The binder covers a patch of helices and loops, with a little strand, on a peroxiredoxin from Gemmatimonadota. Aromatic and aliphatic side chains lie there among charged ones, and the binder, an 86-residue minibinder, meets them with its first two helices. All structures and binding outcomes here are computed, and none has been tested by experiment.

Target: MPLQPGAHAPDVTLVSHTKQPVSLSDYRGKQPVVVLFFPLAFSSTCTEELCAVRDDIGSYEELEAEVFAVSVDSPYVLKRYREDTGAPYTFLSDFHREAAEAFEVLRTDPLGPGLRNTSDRSAFVIDRDGRIAYSWHSPNPSLIPPFDEIKDALRRL

Starting binder: GGSFLSEREDMEKFVKRFHYYQDEVMEYLEENGLEYLEDEFLEMFEKVFDELFDLIKKDKNLSEKEFFKLLEEEFKDMEDFVDESS

Predicted starting complex, target first:
């Protein structure tokens, strides 16, 4: 079961698309954070989701939110994917599934022999105190998050 | 340029198959106590990914079957390296 509103967000450190470490706790006391878990770079549904956020990035900037897109892809795959989507926000590699496990969004479906699972598509809003203010999770890979709910959660902070 | 839908589908298939082989190698390292080689393999994975990513974008005459055969051959070479190094 994914983490619910009111829980303290796990402090994870992930490597960005520029191969720099990023800790979610770096934003505590500074600005809210939107974490968008997606299953796999270059898939059509993931691309639709991330491009929609790109096209509306001004709304998130107005709400002072830092947006992270997170998947189990390596930093070098995410660098190419970010370039492909034209997204201006940061992509974080959850290569070791640390964030997916901590937020409890790791998929249970096997993808093949020796293959580790990816994350389910999910969205979290983390407030300035480091608490989850909004969570959305879908085991159905065809569903994208309701962006108006994410932005409403940010407006209520 | 090519069709966005065609290029997107090719990229998704590439990334899925790349993940399959990458995870297989990483699991082998973990199972055999070879985690200290992770950074070396991440560099090899990056090189293979970049080369094939550029190839799928540039070579309009390369069939899907031929492309995935090249991908498989790259990872087979890595598996031979691991076996020779362990």
């Amino acid at each position: 079961m994914p983490l619910q509103p009111g829980a303290h967000a796990p402090d994870v450190t992930l490597v960005s698309h520029t191969k720099q470490p990023v800790s979610l706790s770096d934003y505590r006391g500074k600005q809210p954070v939107v974490v968008l878990f997606f299953p796999l770079a270059f898939s059509s549904t993931c691309t639709e989701e991330l491009c929609a956020v790109r096209d509306d990035i001004g709304s998130y900037e107005e709400l002072e939110a830092e947006v992270f897109a997170v998947s189990v892809d390596s930093p070098y795959v995410l660098k190419r994917y970010r370039e492909d989507t034209g997204a201006p926000y940061t992509f974080l590699s959850d290569f070791h599934r640390e964030a997916a496990e901590a937020f409890e969004v790791l998929r249970t479906d096997p993808l093949g022999p020796g293959l580790r699972n990816t994350s389910d598509r999910s969205a979290f809003v983390i407030d300035r105190d480091g608490r989850i203010a909004y969570s959305w999770h879908s085991p159905n890979p065809s569903l994208i998050p309701p962006f108006d709910e994410i932005k409403d959660a940010l407006r209520r902070l | 340029g090519g069709s966005f839908l065609s290029e997107r589908e090719d990229m998704e298939k590439f990334v899925k198959r790349f993940h399959y082989y990458q995870d297989e190698v990483m699991e082998y390292l973990e199972e055999n106590g070879l985690e200290y080689l992770e950074d070396e393999f991440l560099e090899m994975f990056e090189k293979v990914f970049d080369e094939l990513f550029d190839l799928i974008k540039k070579d309009k005459n390369l069939s899907e079957k031929e492309f995935f055969k090249l991908l498989e051959e790259e990872f087979k070479d890595m598996e031979d390296f691991v076996d020779e190094s362990s």

Each mutant is built on the best design so far and compared with it. Replacements are always in the binder.

## Mutant 1

Would dropping R8K/E12L/F45N from consideration mean missing a better binder? No, predicted binding declines sharply. Binder R8 had formed a salt bridge with target D84, E12 had rested on target S43, and F45 had grazed target Y76. The mutant cannot be placed reliably on the target, so no new contacts are available to explain the decline.

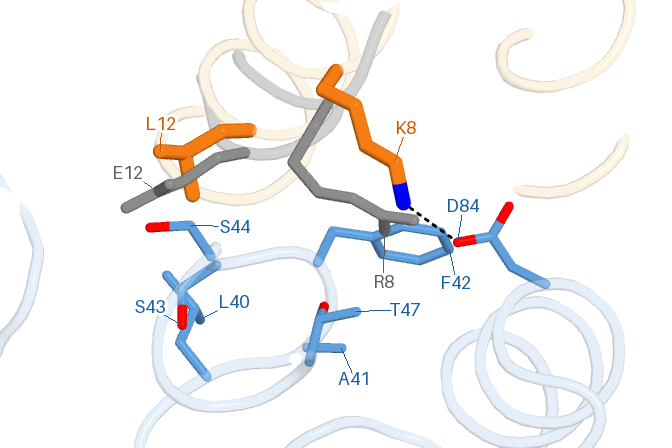
E12L and R8K near target S43, T47 and D84, with old side chains gray, new ones orange and target residues blue. Dashes in these pictures mark polar contacts in a single prediction; the text counts only contacts that most of the models share.

## Mutant 2

Does E12R/Y20E/E38Q compromise binding? Yes, predicted binding is weaker. Binder position 12 leaves target S43, position 20 moves from target P113 to G114 and L115, and position 38 loses its hydrogen bond to target H96. The binder shifts, and its first helix gives up nonpolar contacts with target L40 and F42, a plausible cost.

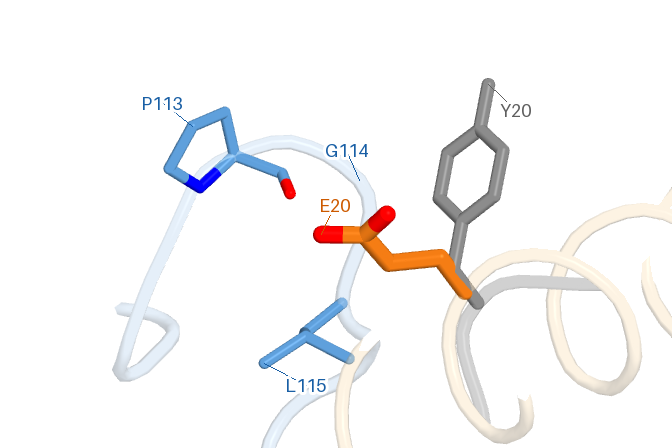
Y20E beside target P113, G114 and L115.

## Mutant 3

Is binding preserved in E12Q/Y20A/D23R? No, it is predicted to fall steeply. Binder Q12 still meets target S43, while the small A20 touches target G114 instead of P113. Binder R23 gains a hydrogen bond to the backbone of target F95 but brings positive charge beside target R97. Repulsion may contribute, as may the lost bonds to target D73, H96 and D84.

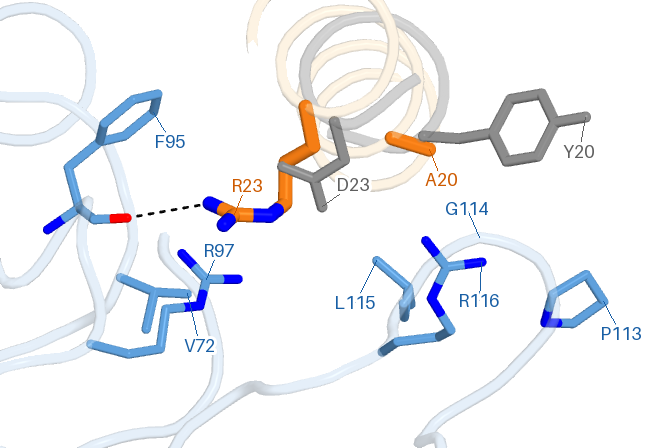
D23R and Y20A with target F95, R97, P113 and G114.

## Mutant 4

With E12D/F45M/F53Y, would the complex be more or less stable? Less stable, in the model. Binder D12 adds hydrogen bonding to target S44, and the hydroxyl of Y53 reaches target D84. However, binder F18, Q22 and position 45 all lose their contacts with target Y76, which may outweigh those gains.

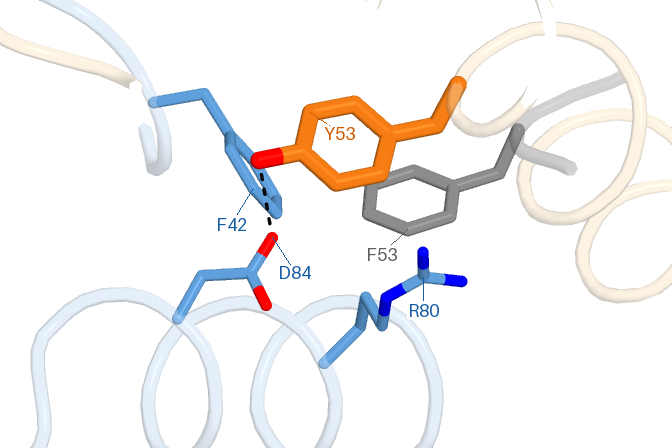
F53Y among target F42, R80 and D84.

## Mutant 5

If K16R/E27Q/E38R/F45I were made, would binding suffer? Yes, it is expected to. Binder R16 keeps target L40 and adds L115, and Q27 gains a hydrogen bond to target R116. Binder R38 loses the bond to target H96, and I45 only brushes target F95. The binder shifts, and its F18 and Q22 again let go of target Y76, a possible cause.

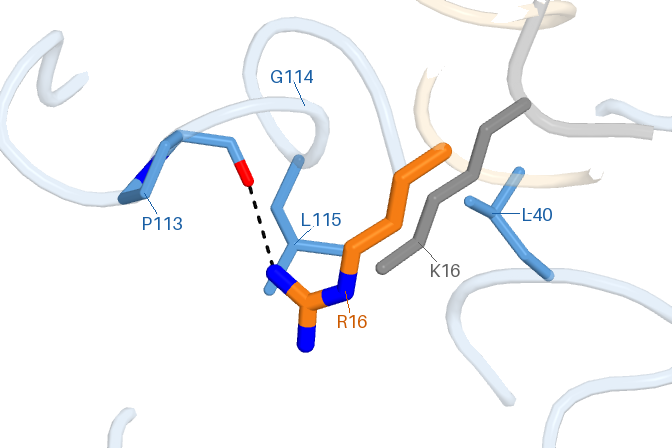
K16R beside target L40 and L115.

## Mutant 6

Does R8N/F18I/H19N/F49V undermine what the best design so far does well? Yes, severely, by prediction. Binder N8 no longer reaches the target, and I18 leaves target Y76. Binder N19 keeps the hydrogen bond to target D73 but not the contacts with L40 and V72, while binder V49 loses target V77 and R80. The smaller side chains probably leave too much surface uncovered.

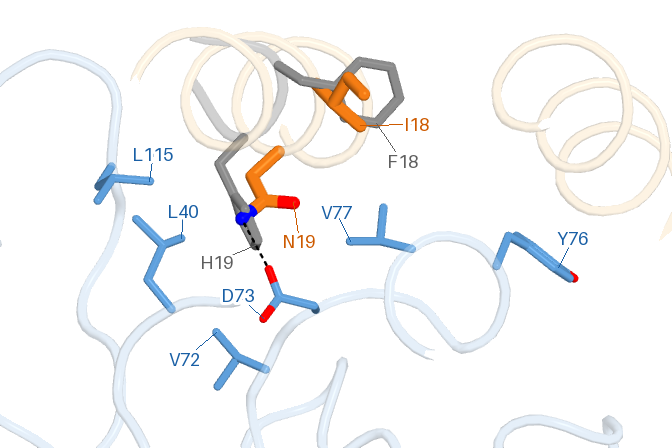
H19N and F18I with target L40, V72, D73 and Y76.

## Mutant 7

Would setting aside R8K/H19I/E64A mean overlooking a better binder? No, modelled binding declines. Binder K8 keeps its charge but only grazes target D84. Binder I19 cannot hydrogen-bond to target D73 and loses the ring's close fit against L40 and V72. Position 64, on the binder's third helix, is outside the interface, so the other two replacements are likelier causes.

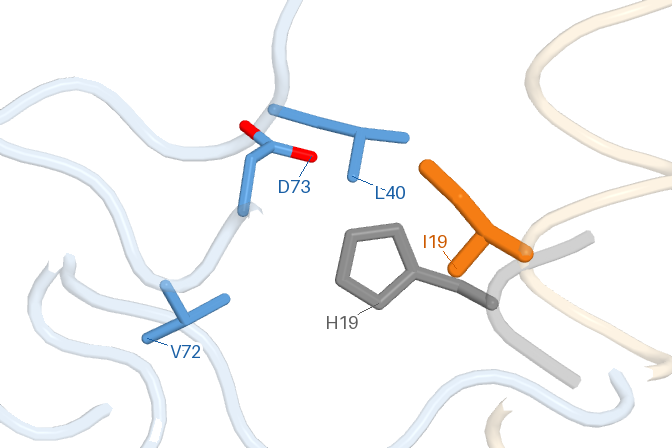
H19I facing target L40, V72 and D73.

## Mutant 8

Does L42F compromise binding? It doesn't; it strengthens predicted binding. On the binder's second helix, L42 had lain against target F95, whereas the new ring lightly touches target S74 and Y76. Binder E38 also loses its bond to target H96. A larger ring may suit this aromatic neighborhood, but the contacts do not explain the gain. L42F is carried forward.

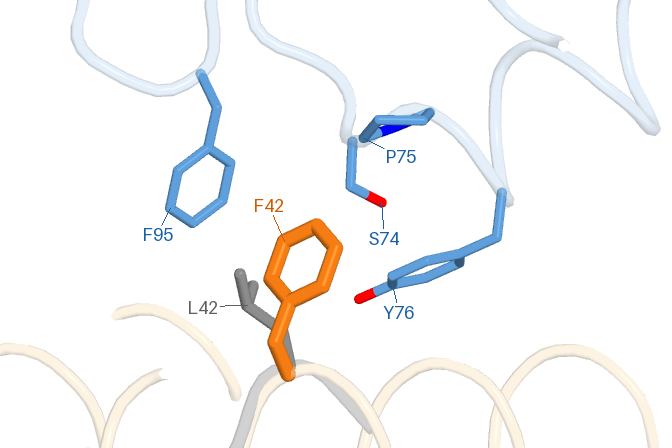
L42F near target S74, Y76 and F95.

## Mutant 9

Is binding preserved in F4M/R8K/D50E? No, it is greatly reduced in the prediction. In the best design so far, binder F4 and R8 both meet target D84, but M4 and K8 make no lasting contact. Binder E50 trades the salt bridge with target R80 for contact with Y76. Losing hold of both charged target residues probably matters.

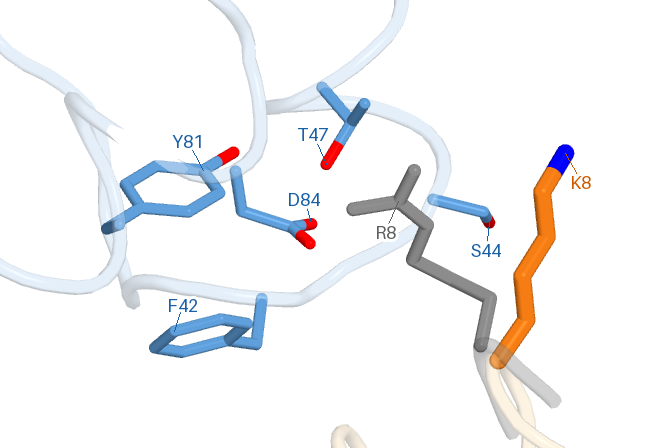
R8K near target S44, T47 and D84.

## Mutant 10

Would Y20I/Q22E/F53Y make the complex more or less stable? It is predicted to be about equally stable. Binder I20 sits more closely against target G114 and L115, E22 hydrogen-bonds to target S74 as well as Y76, and Y53 keeps the old ring's contacts. Binder H19 loses target D73, so gains and losses may cancel. These replacements are not kept.

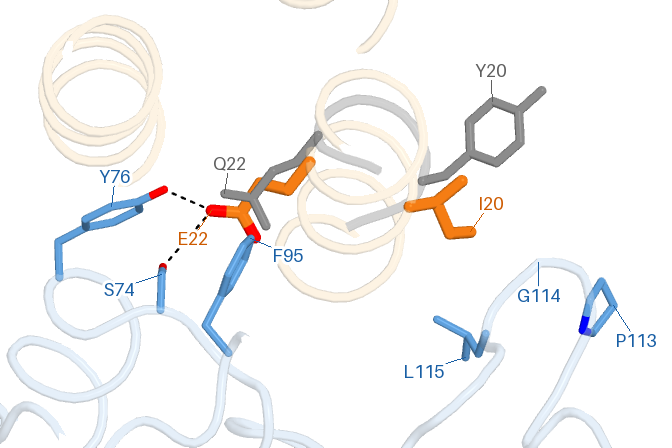
Q22E and Y20I with target S74, Y76, G114 and L115.

## Mutant 11

Would binding suffer with K16Q/Q22E/D23P/D50E? Yes, the predicted loss is large. Binder Q16 retains target L40 and L115, E22 again adds target S74, and E50 keeps the salt bridge with target R80 but fits it less closely. Binder P23 loses target R116. Proline lacks the backbone hydrogen a helix needs, making it a suspect, though it is not tested alone.

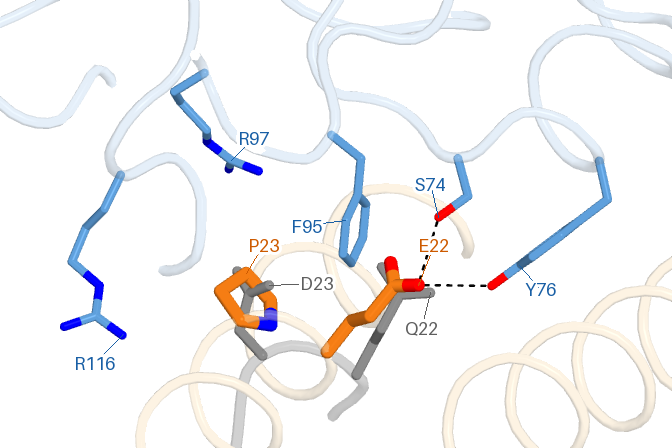
Q22E and D23P with target S74, Y76, R97 and R116.

## Mutant 12

Does F4R/R8I/K16E undermine the best design so far? Yes, predicted binding weakens. Binder R4 loses the contact with target D84, and I8 gives up target S44, T47 and the D84 salt bridge for a glancing touch on target F42. Binder E16 keeps target L115 but loses L40. The first helix seems to be left with less grip.

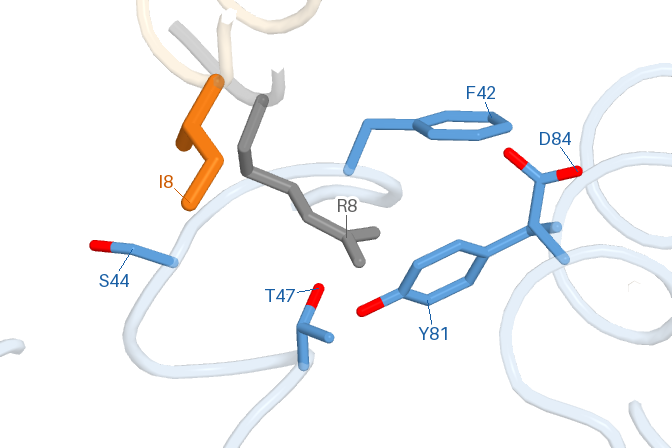
R8I near target F42, S44, T47 and D84.

## Mutant 13

Would discarding R8A/E12S/F45I mean losing a better binder? No, computed binding drops sharply. The short binder side chains A8 and S12 only skim the target around its F42, giving up the D84 salt bridge and close contact with S43. Binder I45, F18 and Q22 all lose target Y76. Thinner coverage of both areas is a likely explanation.

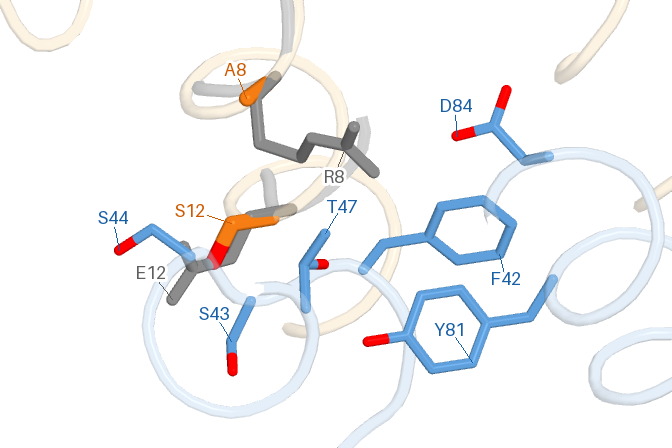
R8A and E12S with target F42, S43 and D84.

## Mutant 14

Does Q22E/M26I/S86A compromise binding? No, predicted binding improves. Binder E22 can accept hydrogen bonds from the hydroxyls of both target S74 and Y76. Binder I26 keeps methionine's contact with target F95, and A86 is outside the interface. Binder H19 swaps its hydrogen bond from target D73 to R97 and gains target F95 and L115. Q22E also appears in mutants 10 and 11, so it guarantees nothing, but all three replacements are carried forward.

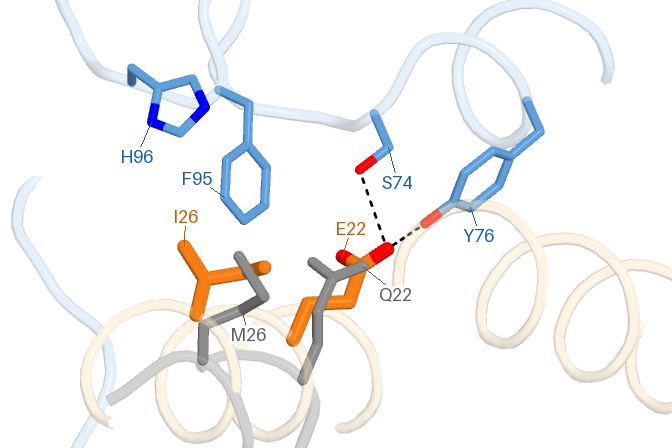
Q22E and M26I with target S74, Y76 and F95.

## Mutant 15

Is binding preserved in D50L? No, the model shows a large reduction. Binder D50 had paired with target R80, whereas the uncharged leucine leans on target Y76. The binder shifts, and its first helix loses contacts with target F42 and V72. This lone replacement suggests that the aspartate's salt bridge helps hold the whole binder in position.

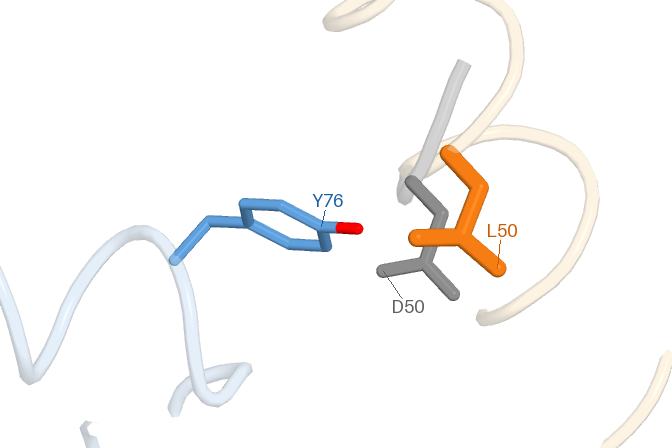
D50L beside target Y76, with the old binder laid onto the new pose.

## Mutant 16

With D23V/F45M/F53Y/M78V, would the complex be more or less stable? More stable, by prediction. Binder V23 gives up a salt bridge with target R97 for nonpolar contact with F95, still touching R116. Binder Y53 adds a hydrogen bond to target D84 as binder R8 loses its salt bridge there. Binder M45 only grazes target Y76, though F18 regains it, and V78 is away from the target. F45M and F53Y also appear in the weaker mutant 4, which makes V23 a plausible but unproven contributor. All four are kept.

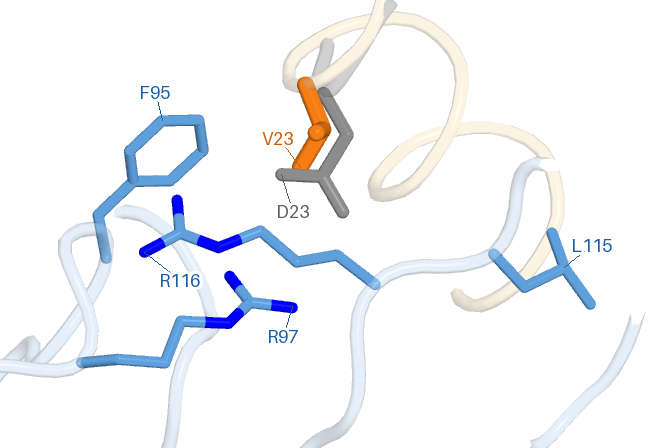
D23V among target F95, R97, L115 and R116.

## What this target wants

Mutant 16 is the best design overall, with a confidently modelled interface and far better predicted binding than the start. It carries Q22E/D23V/M26I/L42F/F45M/F53Y/M78V/S86A.

Final binder: GGSFLSEREDMEKFVKRFHYYEVEVIEYLEENGLEYLEDEFFEMMEKVFDELYDLIKKDKNLSEKEFFKLLEEEFKDVEDFVDESA

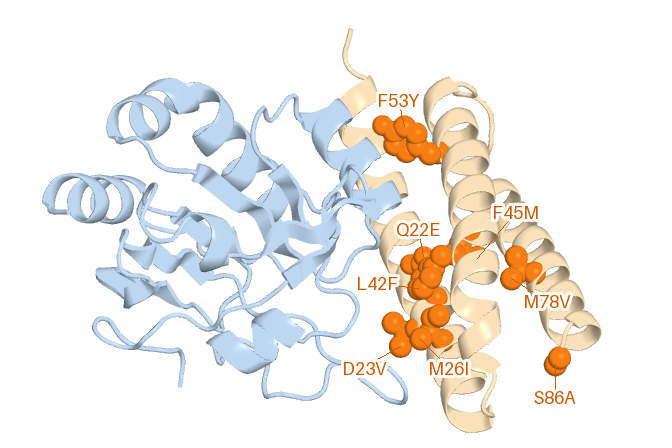
The final complex, with the target pale blue, the binder pale orange and side chains that differ from the start as orange spheres.

The predictions favor nonpolar cover for the target's exposed rings. Binder F18, F42 and F49 surround target Y76, while binder V23, I26 and F42 meet target F95. Binder M11, V15 and Y53 cover target F42, and the ring of binder H19 fits against target L40, V72 and F95.

Around these, the predictions favor matched polar groups: binder E22 for target S74 and Y76, binder D50 and E46 for target R80 and K19, and binder Y53 and K57 for target D84. Only L42F and D50L are tested alone, so the evidence is firmest for phenylalanine at binder position 42 and aspartate at 50.

The predictions disfavor leucine at binder position 50. Less certainly, they argue against glutamate there, arginine or proline at 23, and smaller side chains at 18, 19 and 49. Every mutant that replaces binder R8 or E12 also fares worse, though always with other replacements present.